Antibody variants against a Streptomyces transposase family protein

The target is a transposase family protein from Streptomyces, possibly a single domain of it: MQDIDWPEDVLYRFLTIVGATVDITYLPDDSYRAHCTGCDSEVNPEHATDYDLNQRVKPWAQKHSETCRALRLPHHS

The starting antibody Fv, numbered sequentially along each chain, is: VH: QVQLQQWGAGLLKPSETLSLTCAVYGGSEGKNDGSWIRQPPGKGLEWIGEITHDGIANYNPSLKSRVTISVDTSKNQFSLKLSSVTAADTAVYYCAREEDFRSIRVLTNWGQGTLVTVSS VL: DVVMTQSPLSLPVTPGEPASISCRSSQSLVSRNGKNYLDWYLQKPGQSPQLLIYLASDRFSGVPDRFSGSGSGTDFTLKISRVEAEDVGVYYCMQLNHSPFTFGQGTKVEIK

A model of the two together, with the target as the first chain:
Amino acid sequence: MQDIDWPEDVLYRFLTIVGATVDITYLPDDSYRAHCTGCDSEVNPEHATDYDLNQRVKPWAQKHSETCRALRLPHHS
Amino acid sequence: QVQLQQWGAGLLKPSETLSLTCAVYGGSEGKNDGSWIRQPPGKGLEWIGEITHDGIANYNPSLKSRVTISVDTSKNQFSLKLSSVTAADTAVYYCAREEDFRSIRVLTNWGQGTLVTVSS
Amino acid sequence: DVVMTQSPLSLPVTPGEPASISCRSSQSLVSRNGKNYLDWYLQKPGQSPQLLIYLASDRFSGVPDRFSGSGSGTDFTLKISRVEAEDVGVYYCMQLNHSPFTFGQGTKVEIK
């Protein structure tokens, strides 16, 4: 996307098929979270190993971004 | 006290499918993540894969094309299928419970082991 | 795959004496949270493995304090301050930071 501001705490971002995003962040409780800005679905395993990021969080975000069709009404569009 | 009991056929012919089941007793209600590990006779341990209680499986890439791990949360059970077995798959197979306390993954409880022999 | 290398592979000990087992990994086991994802298991003769140490240095519930773990990054050590007859068996280190999870070859501890 040409106009995307990359939020400061987002480590990885996936685009959904309708133009929302699935954002992966590292939280203060030492966990990874993937969150869909379209439907608010999330996955948040309880610890921050490279295994958990690569085998659970990223695959969920990728799969969700390929199937989610939810879009929230934008305030400035 | 958490205990694991495992069962399944211990003698297979080449090309058959290995099928084992593990039941968790005394654990959390439907919240038990599980792993499968194998040990060829007289040798070391090999991780096969894991499944979360919500059904997310991850496999050792060396076995991924032949392995399926499944969970039945209503029975506190998880299972292993390994297709197209050969003599190289002869091993003691263990299930293990993954406990996630204080954001730590550990294999806190192991099943008794099932010797699976693949004959010619 | 992350290769886990244990030394020695065979460790005859006299009861009451200390024992030390080394485990090296081919990649760092430190995660983003600064913790080392390295476990130690004991497999007594004819039994399933049992957890001794997790996060490199934390004793699991019910494990005697004669067992201690140390190290960081790629170099780890399990120590038994005074070996007892019930400590015989094969000790494995296991890494849980990278897929696939992998074990060391094992260290067989025997009474001599």

All structures here, and all gains, losses and ties in binding, are computational estimates rather than measurements.

Replacing light-chain R to M at position 32 and N to K at position 97 makes the antibody bind much worse in the prediction. In the parent, R32 in CDR-L1 rests against target L11, Y26 and Y32, while N97 in CDR-L3 hydrogen-bonds to the backbone of target D50 and Y51. The variant has no reliable modelled placement, so neither replacement can be singled out. The starting design remains the parent.

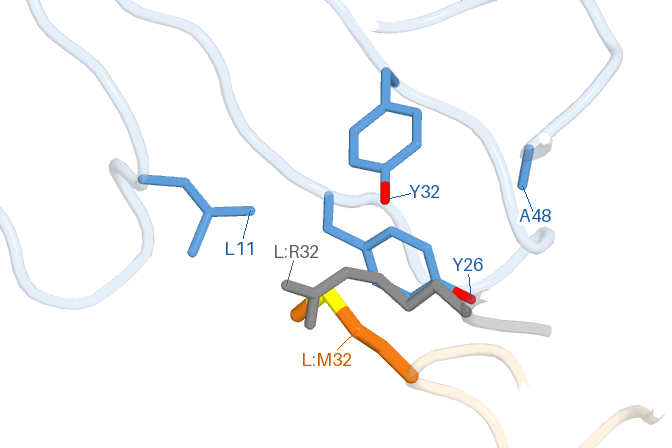
Light-chain R to M at position 32 near target L11, Y26 and Y32, with the old side chain gray, the new one orange and the target blue. Dashes in these pictures mark polar contacts in a single prediction; only those that persist from model to model count as bonds in the text.

The variant with heavy-chain S to D at position 103 and R to I at position 105, plus light-chain N to R at position 97, has sharply reduced predicted affinity. Both parent heavy-chain residues, in CDR-H3, hydrogen-bond to target H47, and R105 forms a salt bridge with target D52. No dependable complex emerges, but losing that bridge and adding a carboxylate near target E46 are plausible costs.

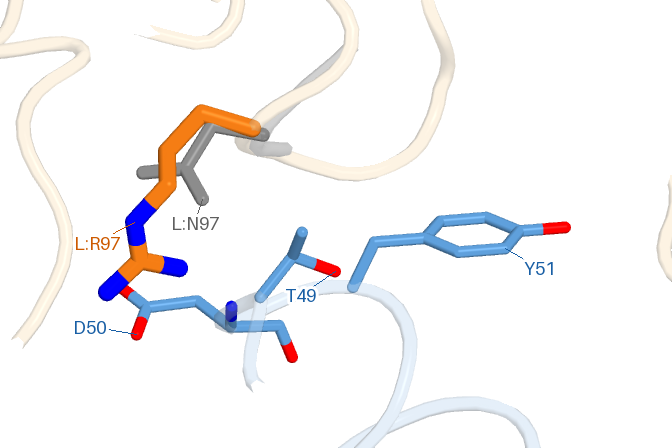
Light-chain N to R at position 97, overlaid on the parent's pose, with target T49, D50 and Y51.

Heavy-chain T to N at position 52, with light-chain S to Q at position 99 and F to Y at position 101, is expected to weaken the complex greatly. Heavy-chain T52 only grazes target R56, but both light-chain residues lie against target Y51. Larger side chains may crowd that tyrosine, although the variant's placement is too uncertain to tell.

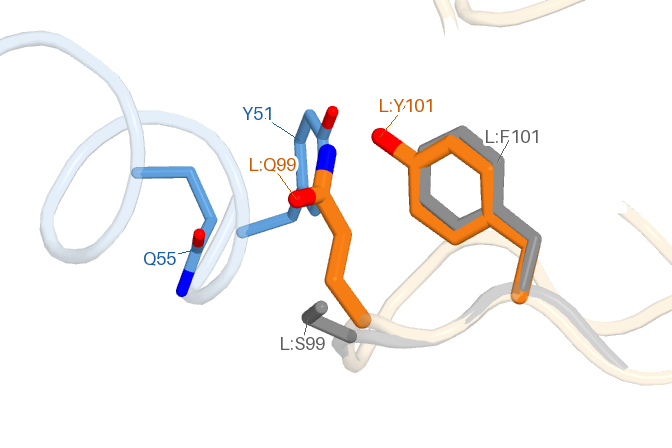
Light-chain S to Q at position 99 and F to Y at position 101, overlaid on the parent's pose, with target Y51 and Q55.

Here heavy-chain S to E at position 103, with light-chain S to K at position 31 and R to Q at position 32, lowers predicted binding steeply. The small light-chain S31 hydrogen-bonds to the backbone of target A48, a fit that lysine may not reproduce, and heavy-chain 103 again turns acidic near an acidic surface. These remain inferences, since no credible pose is found.

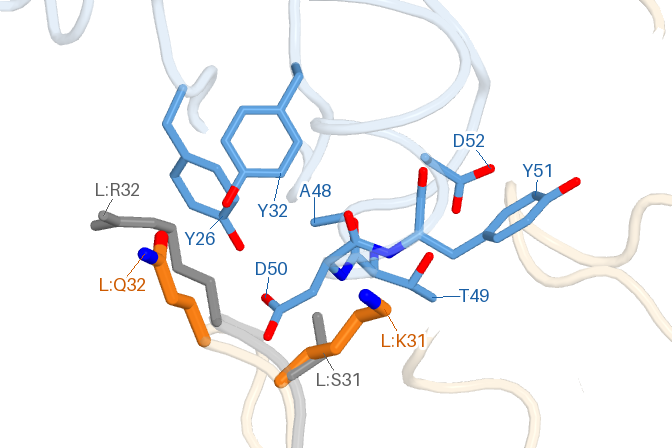
Light-chain S to K at position 31 and R to Q at position 32, overlaid on the parent's pose, with target Y26, Y32 and A48.

Heavy-chain I to T at position 104 and R to S at position 105, with light-chain S to R at position 99, make modelled binding much worse. Heavy-chain I104 only brushes target H47, whereas R105 engages target H47, Y51 and D52, a reach serine probably lacks. The variant's own contacts are unresolved, and the starting design is still the parent.

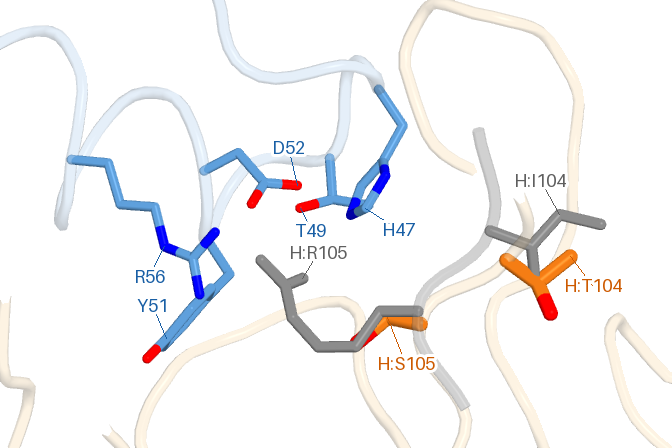
Heavy-chain I to T at position 104 and R to S at position 105, overlaid on the parent's pose, with target H47, Y51 and D52.

Combining heavy-chain T to W at position 52 and S to K at position 103 with light-chain N to E at position 97 enhances predicted affinity. Heavy-chain W52 in CDR-H2 lies against target P45 and R56, which threonine scarcely reached. Heavy-chain K103 trades serine's contacts with target H47 for a salt bridge to target D29 and packing against E46, suggesting that positive charge suits this patch. Light-chain E97 keeps the backbone bonds to target D50 and Y51, adds another to D50 and packs against T49. The credit cannot be divided, and all three replacements enter the new parent.

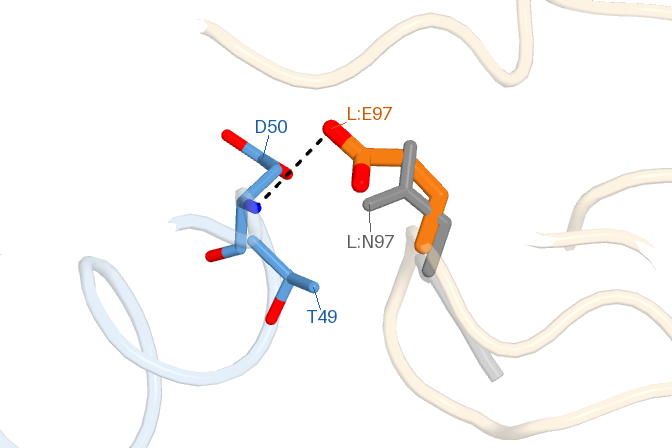
Light-chain N to E at position 97 with target T49 and D50.

Heavy-chain I to L at position 56 with light-chain N to M at position 33 is expected to weaken the complex. Heavy-chain 56 loses its faint touch on target R56. Light-chain M33 packs against target Y26 and D30 but gives up asparagine's backbone bond to Y26 and contact with A48. Nearby, light-chain S31 loses its bond to target A48, so a disturbed CDR-L1 may outweigh a new salt bridge from light-chain K35 to target D30. The parent is unchanged.

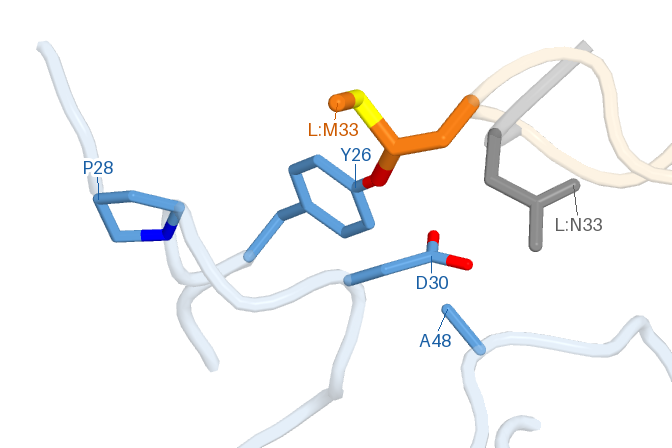
Light-chain N to M at position 33 with target Y26, D30 and A48.

Here light-chain H to Y at position 98 and F to W at position 101 raise predicted binding. Y98 still lies against target D50, though without histidine's hydrogen bond, and W101 takes over the contact with target Y51. Larger rings may cover the target helix more fully, but the contacts alone do not explain the gain. Both replacements are carried forward.

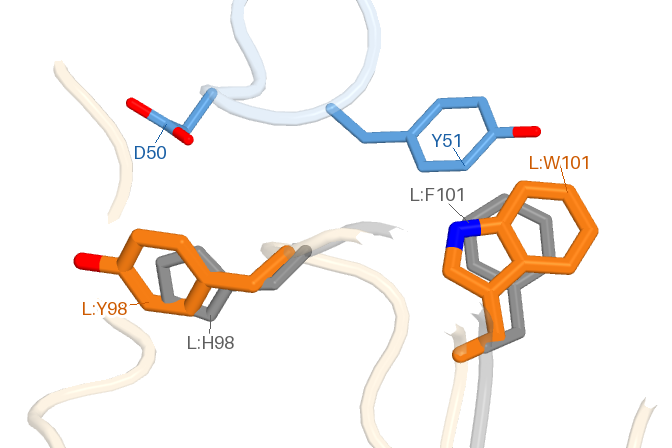
Light-chain H to Y at position 98 and F to W at position 101 with target D50 and Y51.

Heavy-chain H to Y at position 53, D to S at position 54 and R to H at position 105 make the antibody bind better in the model. Where histidine made no lasting contact, Y53 meets target V43 and hydrogen-bonds to the backbone of target N44. S54 exchanges a salt bridge with target R56 for contact with target W60, and heavy-chain I56 shifts onto target P59 and W60. R105 only skims target H47 in this parent, whereas H105 packs against it, bonds to it through the backbone and hydrogen-bonds to target D52. Broader nonpolar contact and restored polar bonds probably both help. This variant becomes the parent.

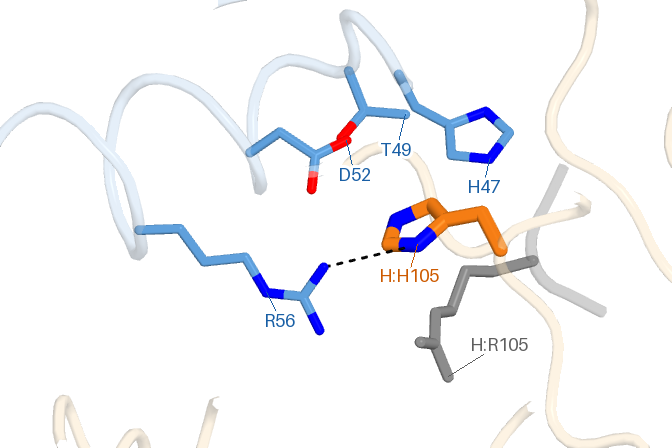
Heavy-chain R to H at position 105 with target H47, T49, D52 and R56.

The variant with light-chain S to Y at position 31, R to N at position 32 and E to N at position 97 shows a large drop in computed affinity. Light-chain Y31 gains a hydrogen bond to target Y32 and some packing, but loses serine's bonds to the backbone of target A48 and T49. Light-chain N32 leaves target Y26 and Y32, and N97 keeps only the backbone bond to target Y51. The new packing apparently cannot replace the lost anchoring.

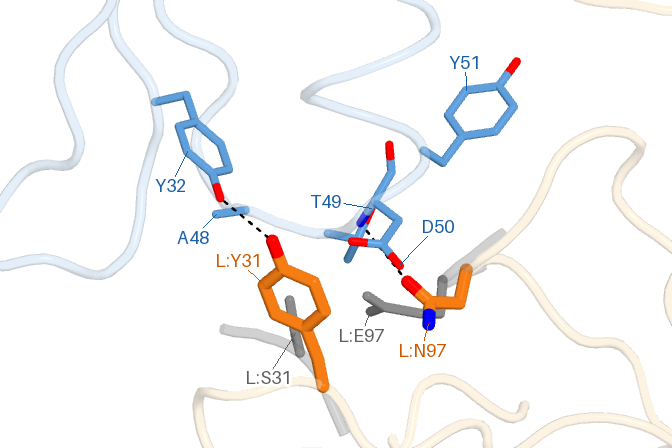
Light-chain S to Y at position 31 and E to N at position 97 with target Y32, A48, T49, D50 and Y51.

Heavy-chain N to L at position 58 with light-chain Y to E at position 37 is expected to weaken the complex severely. Heavy-chain L58 still meets target Y51 and Q55, but its side chain cannot hydrogen-bond to the Q55 backbone. Light-chain E37 keeps touching target T49 while losing tyrosine's packing and bond to target H47. Light-chain S31 and N33 also lose bonds, suggesting a wider loosening.

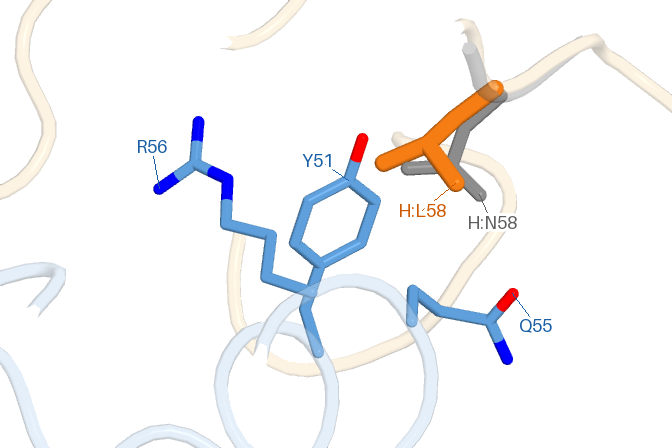
Heavy-chain N to L at position 58 with target Y51, Q55 and R56.

Here light-chain R to Y at position 32, N to P at position 33 and Y to P at position 98 lower predicted binding drastically. The parent's N33 hydrogen-bonds to the backbone of target D30, and its Y98 covers target D50. Proline has no hydrogen-bond donor and could distort both antibody loops, though no trustworthy pose is available to show it.

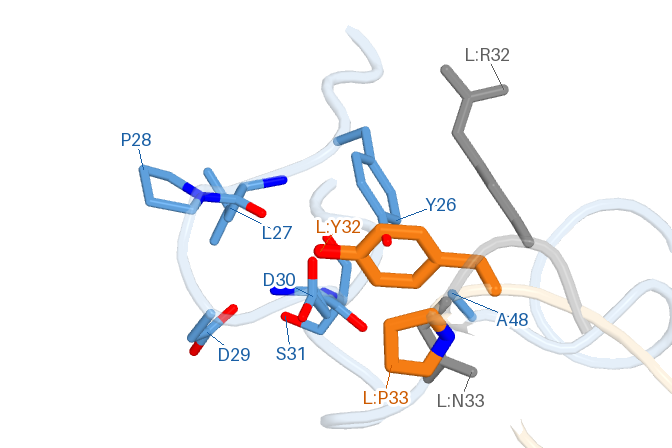
Light-chain R to Y at position 32 and N to P at position 33, overlaid on the parent's pose, with target Y26, D30 and A48.

Heavy-chain Y to F at position 53, with light-chain Y to K at position 37 and E to D at position 97, makes predicted binding far worse. Heavy-chain F53 keeps target V43 but, lacking the hydroxyl, loses the bond to target N44. The shorter light-chain D97 loses the bonds to target D50, so charge alone seems insufficient there. Light-chain K37 bonds to the backbone of target H47 and A48 without rescuing the variant.

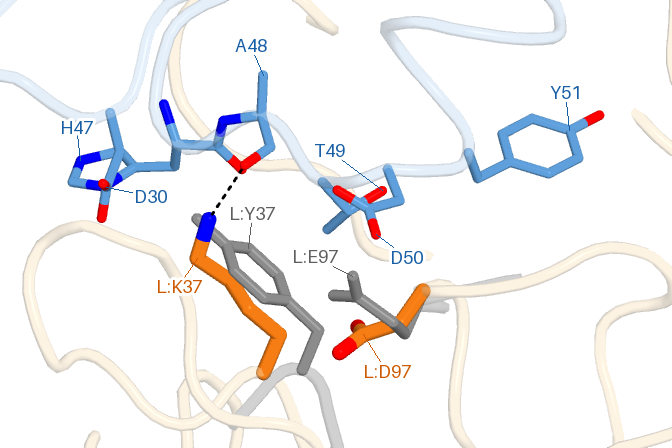
Light-chain Y to K at position 37 and E to D at position 97 with target H47, A48, T49, D50 and Y51.

The variant with heavy-chain Y to R at position 53 and light-chain Y to L at position 37 and S to R at position 99 has greatly reduced modelled affinity. It removes tyrosines that both pack and hydrogen-bond around the target's N44 to T49 loop, and puts a bulky residue beside target Y51. Its placement is uncertain, leaving the cause open.

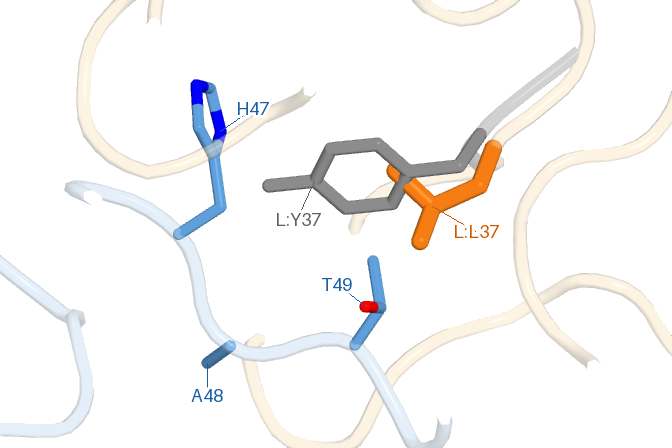
Light-chain Y to L at position 37, overlaid on the parent's pose, with target H47, A48 and T49.

Heavy-chain Y to V at position 53 with light-chain Y to W at position 37 is expected to weaken the complex. Heavy-chain V53 loses touch with the target. Light-chain W37 preserves packing against target H47 and T49 but not the hydrogen bond, and light-chain S31 loses its bonds too. The retained ring may explain why this loss is milder than in the other position 37 variants, though their companion replacements differ.

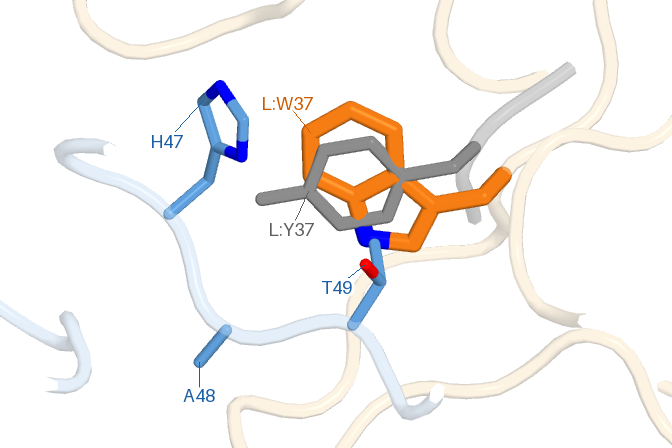
Light-chain Y to W at position 37 with target H47, A48 and T49.

Here heavy-chain W to F at position 52, with light-chain S to E at position 99 and W to L at position 101, lowers computed binding. Heavy-chain F52 and light-chain E99 keep their predecessors' partners, while light-chain L101 holds target Y51 but loses target R56. Smaller side chains at both tryptophan positions plausibly bury less surface.

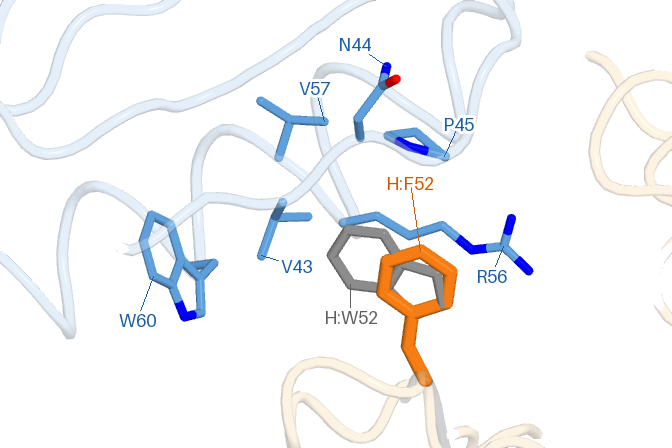
Heavy-chain W to F at position 52 with target V43, P45 and R56.

Heavy-chain E to P at position 50 and H to F at position 105 make the antibody bind much worse in the prediction. E50 hydrogen-bonds to target Y51 and forms a salt bridge with target R56, and proline does neither. F105 lies against target H47, Y51 and R56 but loses the bonds to H47 and D52. Heavy-chain Y53 also disengages, suggesting that CDR-H2 shifts. The parent stays the same.

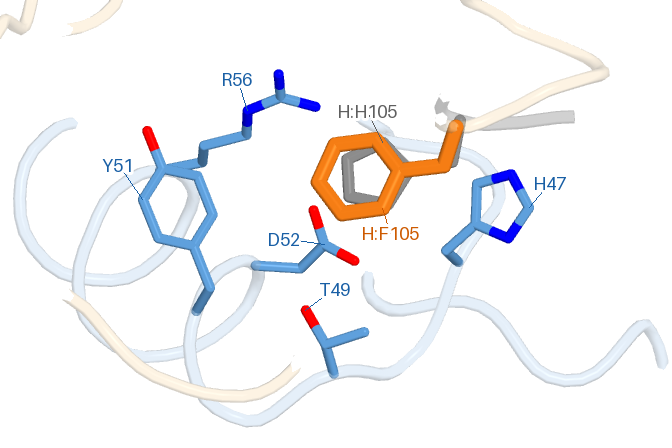
Heavy-chain H to F at position 105 with target H47, Y51, D52 and R56.

Heavy-chain I to M at position 56 with light-chain L to I at position 96 is roughly neutral for predicted affinity. Heavy-chain M56 keeps target P59 and W60 and extends to K63, while light-chain 96 remains marginal near target T49 and Y51. Gains elsewhere, including a salt bridge from heavy-chain D33 to target R56, may be offset by lost CDR-L1 hydrogen bonds. Neither replacement is kept.

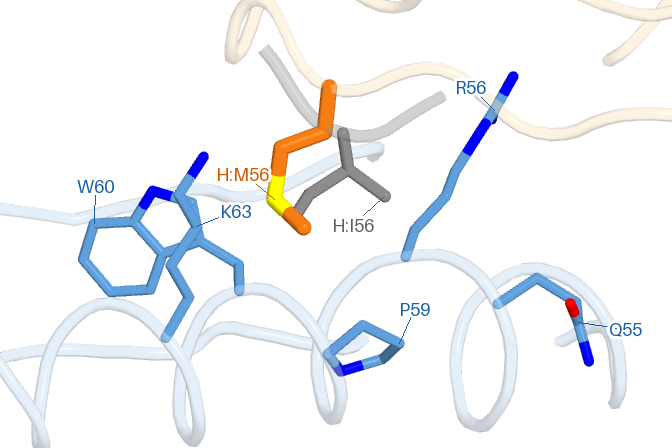
Heavy-chain I to M at position 56 with target P59, W60 and K63.

The best design carries heavy-chain W52, Y53, S54, K103 and H105 with light-chain E97, Y98 and W101. It has a confidently modelled interface and is predicted to bind far better than the start: VH: QVQLQQWGAGLLKPSETLSLTCAVYGGSEGKNDGSWIRQPPGKGLEWIGEIWYSGIANYNPSLKSRVTISVDTSKNQFSLKLSSVTAADTAVYYCAREEDFRKIHVLTNWGQGTLVTVSS VL: DVVMTQSPLSLPVTPGEPASISCRSSQSLVSRNGKNYLDWYLQKPGQSPQLLIYLASDRFSGVPDRFSGSGSGTDFTLKISRVEAEDVGVYYCMQLEYSPWTFGQGTKVEIK

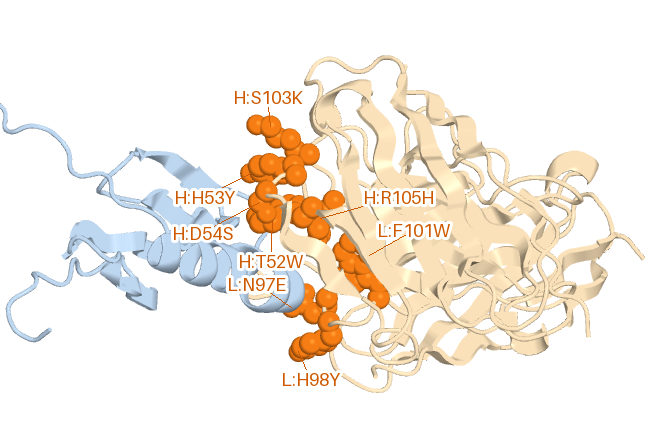
The whole final complex, with the target pale blue, the antibody pale orange and side chains that differ from the start as orange spheres.

The predictions favor enclosing target Y51 with heavy-chain W47 and N58, a small residue at light-chain 99 and tryptophan at light-chain 101, while acidic heavy-chain E50 bonds to target Y51 and R56. They favor large aromatics at heavy-chain 52 and 53 over target V43 and P45, and serine at heavy-chain 54 against target W60. Heavy-chain 56, over target P59 and W60, appears to accept isoleucine or methionine.

Along target E46 to D52, they favor side chains that combine packing with polar bonding: heavy-chain K103, which pairs with target E46 in the final model, heavy-chain H105, and light-chain Y37 and E97, with light-chain Y98 covering target D50. Light-chain S31 and N33 supply bonds to the target backbone, and R32 lies against target Y26 and Y32.

They disfavor acids at heavy-chain 103, basic or shorter residues at light-chain 97, prolines at contact positions, and trading hydrogen bonds for nonpolar bulk. Because every variant combines replacements, each single-position preference remains an inference.